A phenylalanine on a short helix near the C-terminus is the most distinctive residue of this site. It belongs to the target, a GIY-YIG domain-containing protein, and lies among leucines and isoleucines with charged side chains around them. The binder is an 80-residue minibinder that approaches this surface with two helices.

Target sequence: MKGTYVILLECLKNCKLSIGSLGEVSFKKGYYAYVGSAMNNLEKRLKRHLLKDKKVFWHIDYLTTSGNFIIRRIFIKISNRKEEDKVAGILEKEFSYIIRFGSSDSKNRSHLFIIKKVDNLIKILKNLGFMELDMKSFAAAEE

Starting binder: NKKKDKKYKKKGKKVVRKGGLKGFKKEIKKSKRKMRLFERLAKKAKNKEDREIYLKLAVKALQRYMKYMIQYRLYQDYLQ

Here is the predicted structure of the unmutated complex.
């Protein structure tokens, strides 16, 4: 399956994390949205993000393996088109962001956004054709 | 082996016979096949309504796939 995804993460407490080539990044308690895509195996990619025991490869892996970030909601758009950069460009205009997070090969300033009002994010994603995964069906096994 | 059986009962966890490793693999294969089917039907759909129906079915299959993939991983970790 191919598509673009947005992962809503909760930072449980203020922290500083070393994020690979970005160096030290400060995070405040609150919500963050990560934009990604999988043009090979969306279902395997999403499963990998939900598992905490993994070798760090992407910037988001530093968050999901830290013990301080919880995946709360997942939104997906099933499509043969890679829309990651388009979605990140739209969110960049609406939200503050962590500079160069997940965007080393992109024109965008970031793929990780600071979300003060989750309802605003959801409205944008619904207008872009995203569907939300029902996390209750499998979220308890992850937490 | 007898030690493996005692260890399992002593931990107080139930092995779901239908959900053992073979059962998880079967459900994973089934849900992945449904994801591929509904994704293909959505691409072939002649109107927006049918495409949206097939995309919703594909998402439902994806959720089942992820459920069983996560449970499969946890069950493997339990057996180690």
């Amino acid at each position: 399956m191919k598509g673009t995804y947005v992962i809503l993460l909760e930072c449980l407490k203020n922290c500083k994390l070393s994020i690979g080539s970005l160096g030290e990044v400060s995070f405040k308690k609150g919500y963050y949205a990560y934009v990604g895509s999988a043009m090979n195996n969306l279902e395997k990619r999403l499963k990998r993000h939900l598992l905490k025991d993994k070798k760090v490869f992407w910037h988001i892996d530093y968050l999901t393996t830290s013990g301080n970030f919880i995946i709360r909601r997942i939104f997906i758009k099933i499509s043969n088109r890679k829309e990651e950069d388009k979605v990140a460009g739209i969110l960049e205009k609406e939200f503050s962001y962590i500079i160069r997070f997940g965007s080393s090969d992109s024109k965008n300033r970031s793929h990780l956004f600071i979300i003060k009002k989750v309802d605003n994010l959801i409205k944008i994603l619904k207008n872009l054709g995203f569907m939300e995964l029902d996390m209750k069906s499998f979220a308890a096994a992850e937490e | 082996n007898k030690k493996k059986d005692k260890k399992y009962k002593k931990k107080g966890k139930k092995v779901v016979r239908k959900g053992g490793l073979k059962g998880f693999k079967k459900e994973i294969k089934k849900s992945k096949r449904k994801m591929r089917l509904f994704e293909r039907l959505a691409k072939k759909a002649k109107n927006k309504e049918d495409r949206e129906i097939y995309l919703k079915l594909a998402v439902k299959a994806l959720q089942r796939y992820m459920k069983y993939m996560i449970q499969y991983r946890l069950y493997q970790d339990y057996l180690q």

Every structure and binding outcome here is a computed prediction, and none has been measured. All edits are to the binder, and each step is compared with the parent sequence, the best design up to that point.

## Step 1: L55K, L62P, R73Q and L74Q

The verdict on L55K, L62P, R73Q and L74Q together is greatly reduced predicted binding. In the parent sequence, these helix 2 residues all reach the target: L55 rests on its I78, L62 on its E43, R73 forms a salt bridge with its D53, and L74 grazes its A141. The variant has no reliable placement, so there are no new contacts to read. Proline within a helix is an obvious suspect, but the blame cannot be apportioned. The edits are dropped.

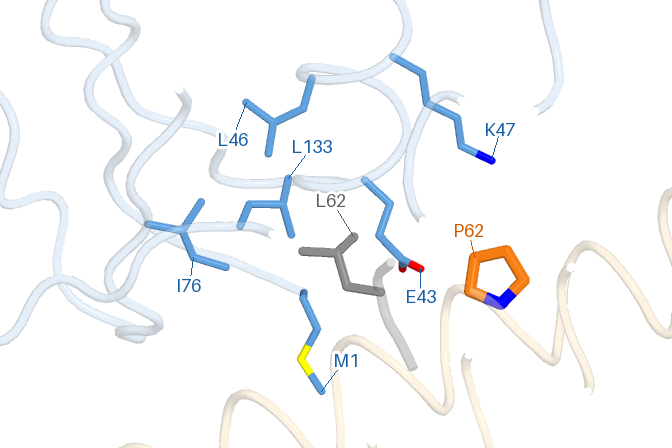
L62P, with the old side chain in gray, the new one in orange, and target residues including M1, E43 and L133 in blue. Dashes in these pictures mark polar contacts in a single prediction; the discussion ignores those that don't recur across predictions.

## Step 2: Q71L

The thing to know about Q71L is that it leaves the predicted interaction with the target about where it was. Neither side chain at this helix 2 position makes a lasting target contact. Elsewhere, binder E39 and K43 lose their hydrogen bonds to target K2 and N80, and binder Q63 stops packing against target D134, at no apparent cost. The parent sequence stays.

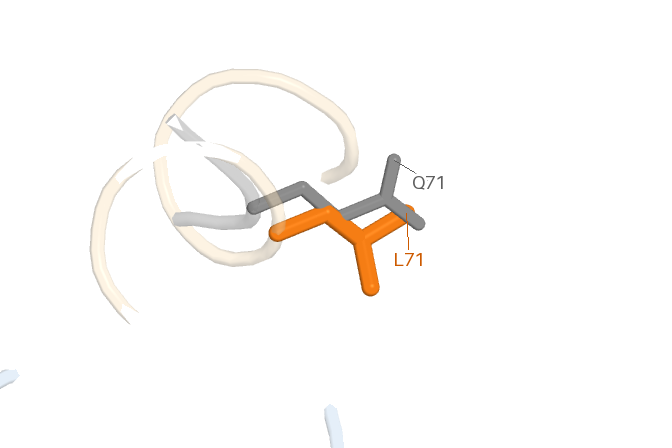
Q71L, with no target residue near enough to draw.

## Step 3: M66L

With M66L, binding to the target rises, per the model. Methionine at this helix 2 position lies against target L46, L50 and F138. Leucine keeps those partners and adds target K47. A branched, less flexible side chain probably fills this largely nonpolar patch with less freedom to lose on binding. M66L is carried forward.

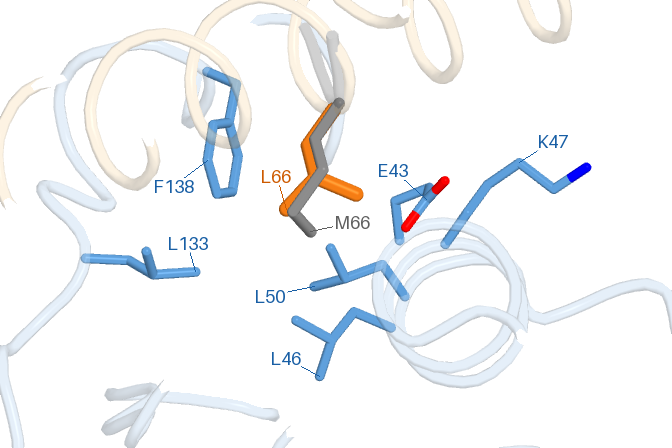
M66L among target residues including L46, K47, L50 and F138.

## Step 4: M69S

The interface after M69S is plausibly more stable in the model. Both methionine and serine touch target K47 from helix 2, so the local contacts do not explain the gain. Binder L62, however, now reaches target L133, and a smaller side chain at 69 may let the helix settle closer. M69S joins the parent sequence.

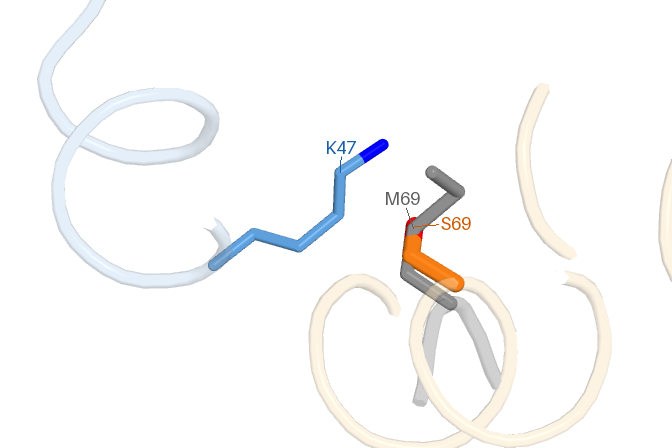
M69S beside target K47.

## Step 5: L62D, L66N, Q71L and L74F

The verdict on L62D, L66N, Q71L and L74F is a large fall in predicted binding. The model can no longer place the binder with confidence. In the parent sequence, L62 covers target M1, E43 and L133, and L66 covers target L46, K47, L50 and F138. Binder Q71 has no regular partner, and L74 only skims target A141.

Burying polar groups at 62 and 66, including a carboxylate beside target E43, is the likeliest trouble, though neither edit is tested alone. None of the set is kept.

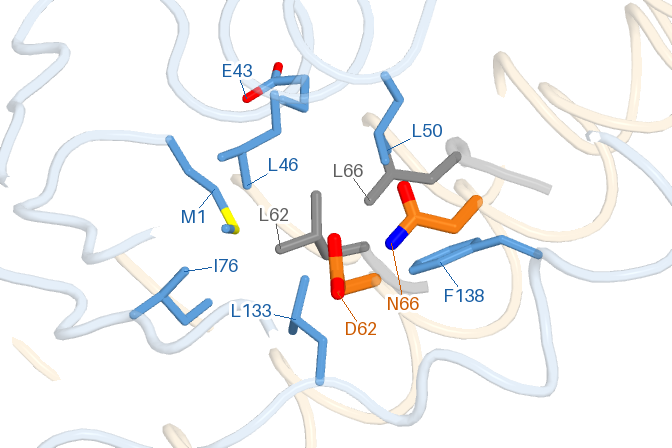
L66N and L62D laid onto the earlier design's pose, near target residues including E43, L46, L50, L133 and F138.

## Step 6: K43F

The thing to know about K43F is that it hardly alters the predicted interaction. Lysine at this helix 1 position leans on target N80, while phenylalanine spreads across target I78, S79 and N80. The ring is accommodated, but its wider footprint brings no clear benefit, and the parent sequence keeps lysine.

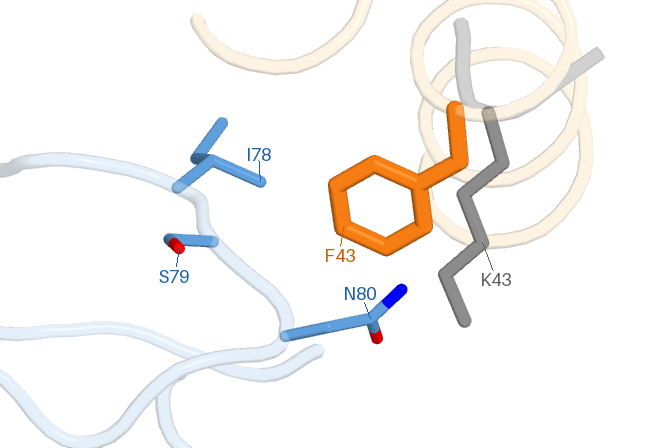
K43F next to target I78, S79 and N80.

## Step 7: K56R

With K56R, predicted binding holds steady. Lysine and arginine both just brush target M131 from helix 2. The charge is conserved, and methionine offers the guanidinium no strong polar partner, which probably accounts for the indifference. The edit is not retained.

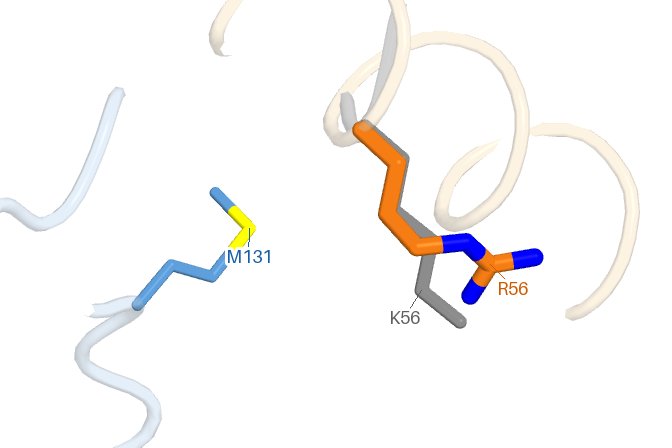
K56R near target M131.

## Step 8: K32M, E39K, R73I and L74W

The modelled interface after K32M, E39K, R73I and L74W is plausibly less stable. On helix 1, K32M gives up a faint contact with target N41 and E43. Binder E39 packs against target M1 and I78 and hydrogen-bonds to the backbone of target K2, whereas lysine there only grazes target M1 and N80.

On helix 2, isoleucine at 73 keeps arginine's contact with target L51, and tryptophan at 74 trades a light touch on target A141 for packing against F138 and A139. Binder L62 also loses target L133. The charge reversal at 39 may be the main cost, but it is not isolated. The parent sequence stands.

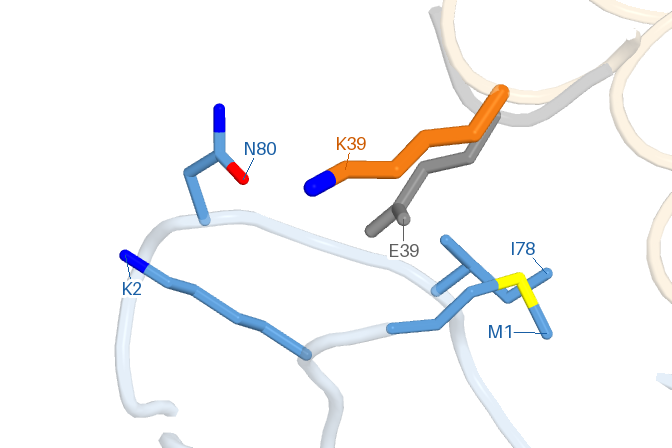
E39K with target M1, K2, I78 and N80.

## Step 9: Q63N

The verdict on Q63N is essentially unchanged predicted binding. The shorter amide on helix 2 preserves the hydrogen bond to the backbone of target D134 and the packing against D134 and F138. It lets go of target L133 and gains a hydrogen bond to target S137. Binder K56, V59 and K67 also pick up target M131, I78 and S137, respectively. The exchange appears to be about even, and glutamine stays.

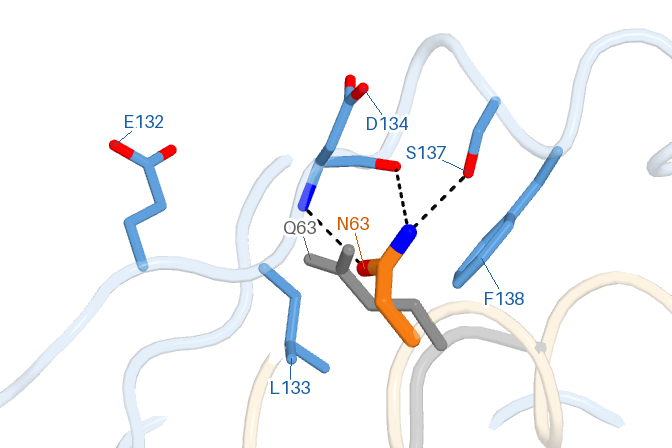
Q63N beside target residues including L133, D134, S137 and F138.

## Step 10: G23S, K43F, Y65W and Q71L

The thing to know about G23S, K43F, Y65W and Q71L is that together they strengthen the predicted interaction. On helix 2, tyrosine at 65 touches only target E43, while tryptophan extends over target E43, K44 and K47. An indole is well suited to lying along the methylenes of such long charged side chains. Binder F43 again covers target I78, S79 and N80, and positions 23 and 71 stay clear of the target. Elsewhere, binder K32 gains a salt bridge with target E43, and binder L66 loses target L50.

Y65W is an attractive explanation, since K43F and Q71L were each neutral on earlier parent sequences. Still, serine may steady helix 1 better than glycine, and the edits may cooperate, so the credit belongs to the set. All four are carried forward.

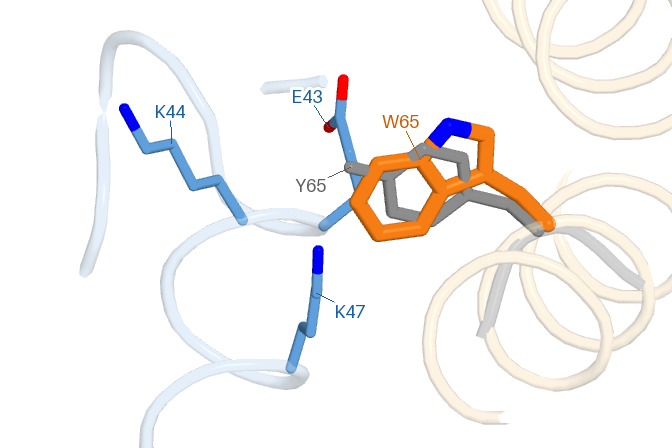
Y65W against target E43, K44 and K47.

## Step 11: L74K

With L74K, binding stays level in the model. Leucine, late in helix 2, rests on target A141. Lysine packs against target A141 and E142 and hydrogen-bonds to both backbones. These bonds near the target's C-terminus are probably exposed to water and worth little. Leucine remains.

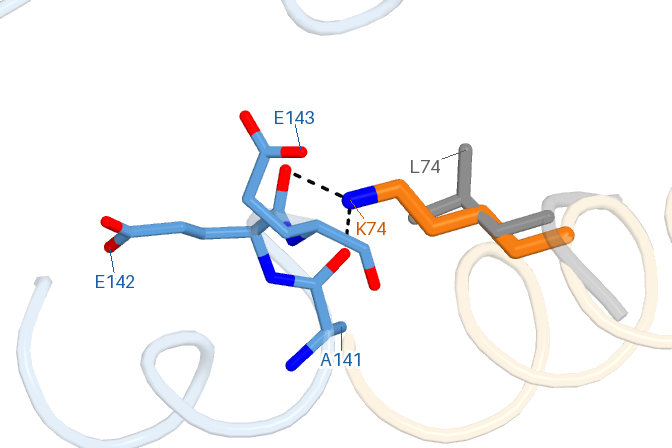
L74K near target A141, E142 and E143.

## Step 12: I70M

The interface after I70M is plausibly as stable as before, by prediction. Isoleucine on helix 2 touches target L50, L51 and A141, but methionine retains only L50, and binder L66 loses target L46. The thinner packing carries no clear penalty, which the contacts do not explain. The parent sequence is unchanged.

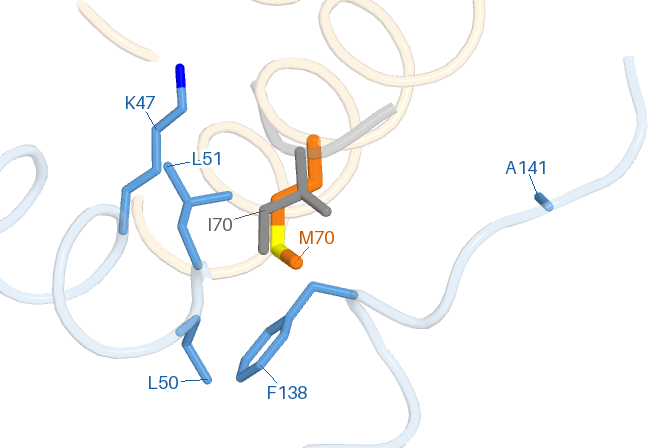
I70M among target residues including L50, L51 and A141.

## Step 13: I70L

The verdict on I70L is much the same predicted binding. Leucine holds on to target L50 and L51 and loses A141. Taken with the methionine result, this suggests that the position accepts nonpolar side chains of similar size without much regard for shape. Isoleucine stays.

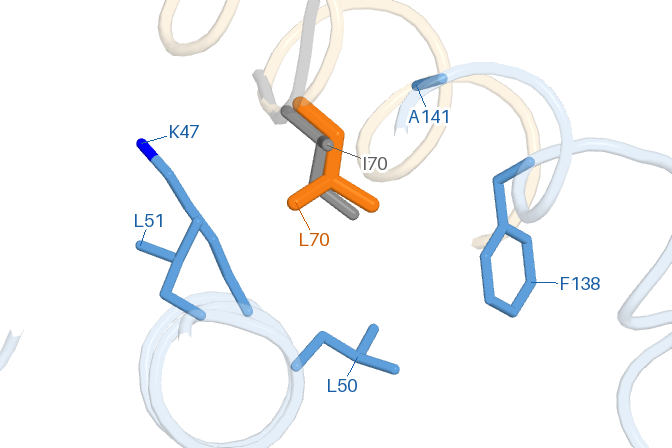
I70L with nearby target residues including L50, L51 and A141.

## Step 14: E39M

The thing to know about E39M is that it weakens the predicted interaction. Methionine keeps the contact with target M1 and adds I78, but cannot make glutamate's hydrogen bond to the backbone of target K2. One turn along helix 1, binder F43 loses target I78, S79 and N80, while on helix 2, L66 regains target L50.

That hydrogen bond also vanished harmlessly in step 2, so it is unlikely to be the whole story. Losing the negative charge, as in E39K, may matter, as may the disturbance of F43. The edit is dropped.

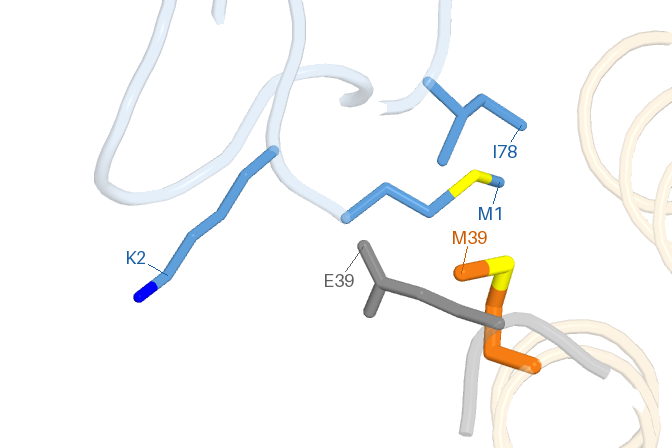
E39M beside target M1, K2 and I78.

## Step 15: E52Q

With E52Q, modelled binding barely moves. Neither glutamate nor glutamine at this helix 2 position engages the target consistently, so the charge here seems to matter little. The parent sequence keeps glutamate.

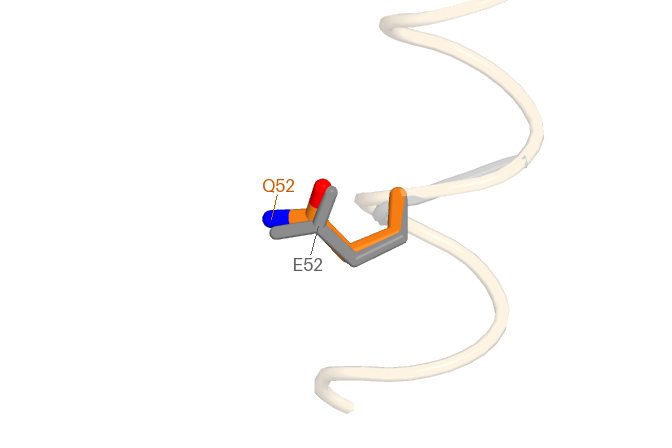
E52Q, with no target residue within drawing range.

## Step 16: R17Y, Q63N, R73D and L74K

The predicted interface after R17Y, Q63N, R73D and L74K is plausibly about as stable as the parent sequence's. Position 17 on helix 1 stays away from the target, and N63 again exchanges target L133 for a hydrogen bond to target S137. Binder R73 packs against target L51 and hydrogen-bonds to the backbone of target D53, whereas aspartate forms a salt bridge with target K47.

Binder K74 loses leucine's contact with target A141 and finds no stable partner this time. Binder K56 gains target M131, and W65 loses target K44. Gains and losses may cancel, and nothing is carried forward.

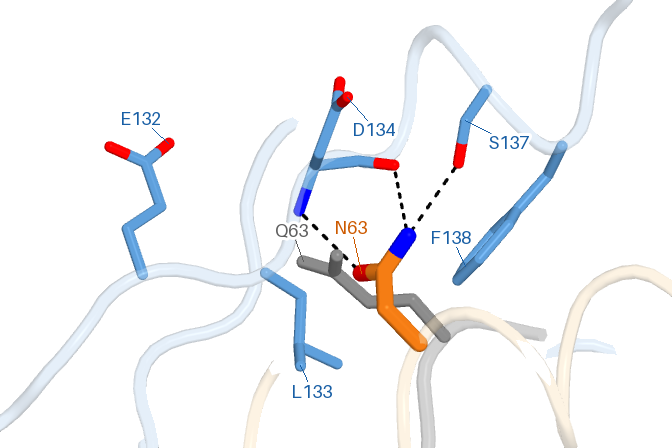
Q63N near target residues including L133, D134, S137 and F138.

## Step 17: L55M

The verdict on L55M is no real change in predicted binding. Leucine and methionine both lie against target I78 and M131 from helix 2, and either seems to supply enough nonpolar surface. Leucine is retained.

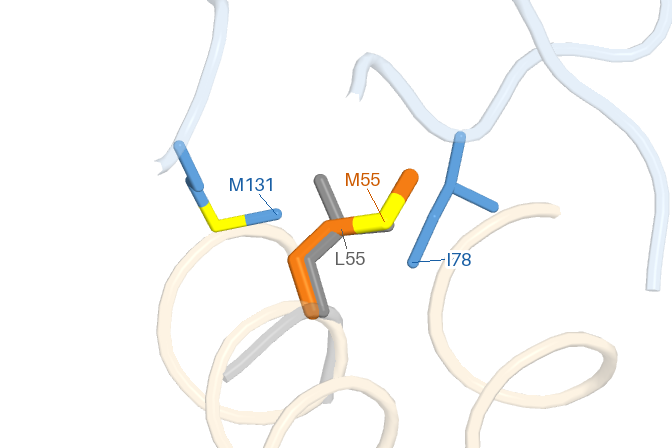
L55M against target I78 and M131.

## The final design and the target's preferences

The best design is the one from step 10, carrying G23S, K43F, Y65W, M66L, M69S and Q71L. Its interface is confidently modelled, and it is predicted to bind far better than the starting binder.

Final binder: NKKKDKKYKKKGKKVVRKGGLKSFKKEIKKSKRKMRLFERLAFKAKNKEDREIYLKLAVKALQRWLKYSILYRLYQDYLQ

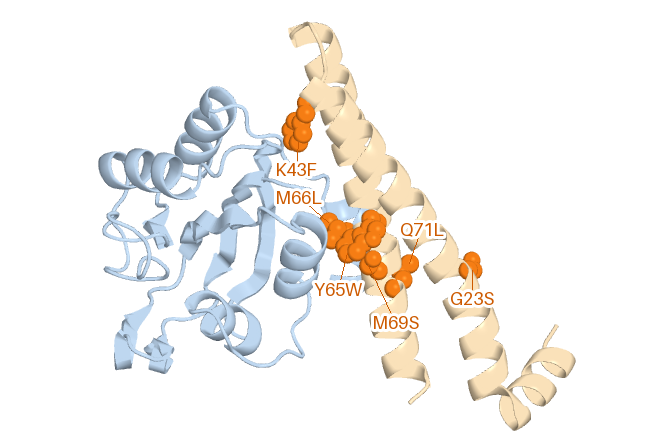
The final complex, with the target in pale blue, the binder in pale orange, and side chains that differ from the start as orange spheres.

The predictions favor a nonpolar stripe along binder helix 2. At its center, L62 meets target M1, E43 and L133, and L66 meets target L46, K47 and F138, with leucine preferred to methionine at 66. Flanking it, binder L55 and V59 cover the target's I78 and M131 patch, and binder I70 covers L50 and L51. Leucine or methionine serves about equally at both 55 and 70. Beside the stripe, serine is preferred to methionine at 69, and either amide at 63 can bond to the backbone of target D134. Tryptophan at 65 and phenylalanine at 43 are favored as part of a combination.

On helix 1, the predictions favor keeping glutamate at 39, facing the target's N-terminus, while binder M35 packs against target M1 and E43 and binder K32 pairs with that E43. Binder positions 52, 56, 71 and 74 look permissive, and added contacts at the rim do not reliably help. The things to avoid are replacing glutamate at 39 with methionine and, on the evidence of combined edits only, lysine at 39, proline or aspartate at 62, and asparagine at 66.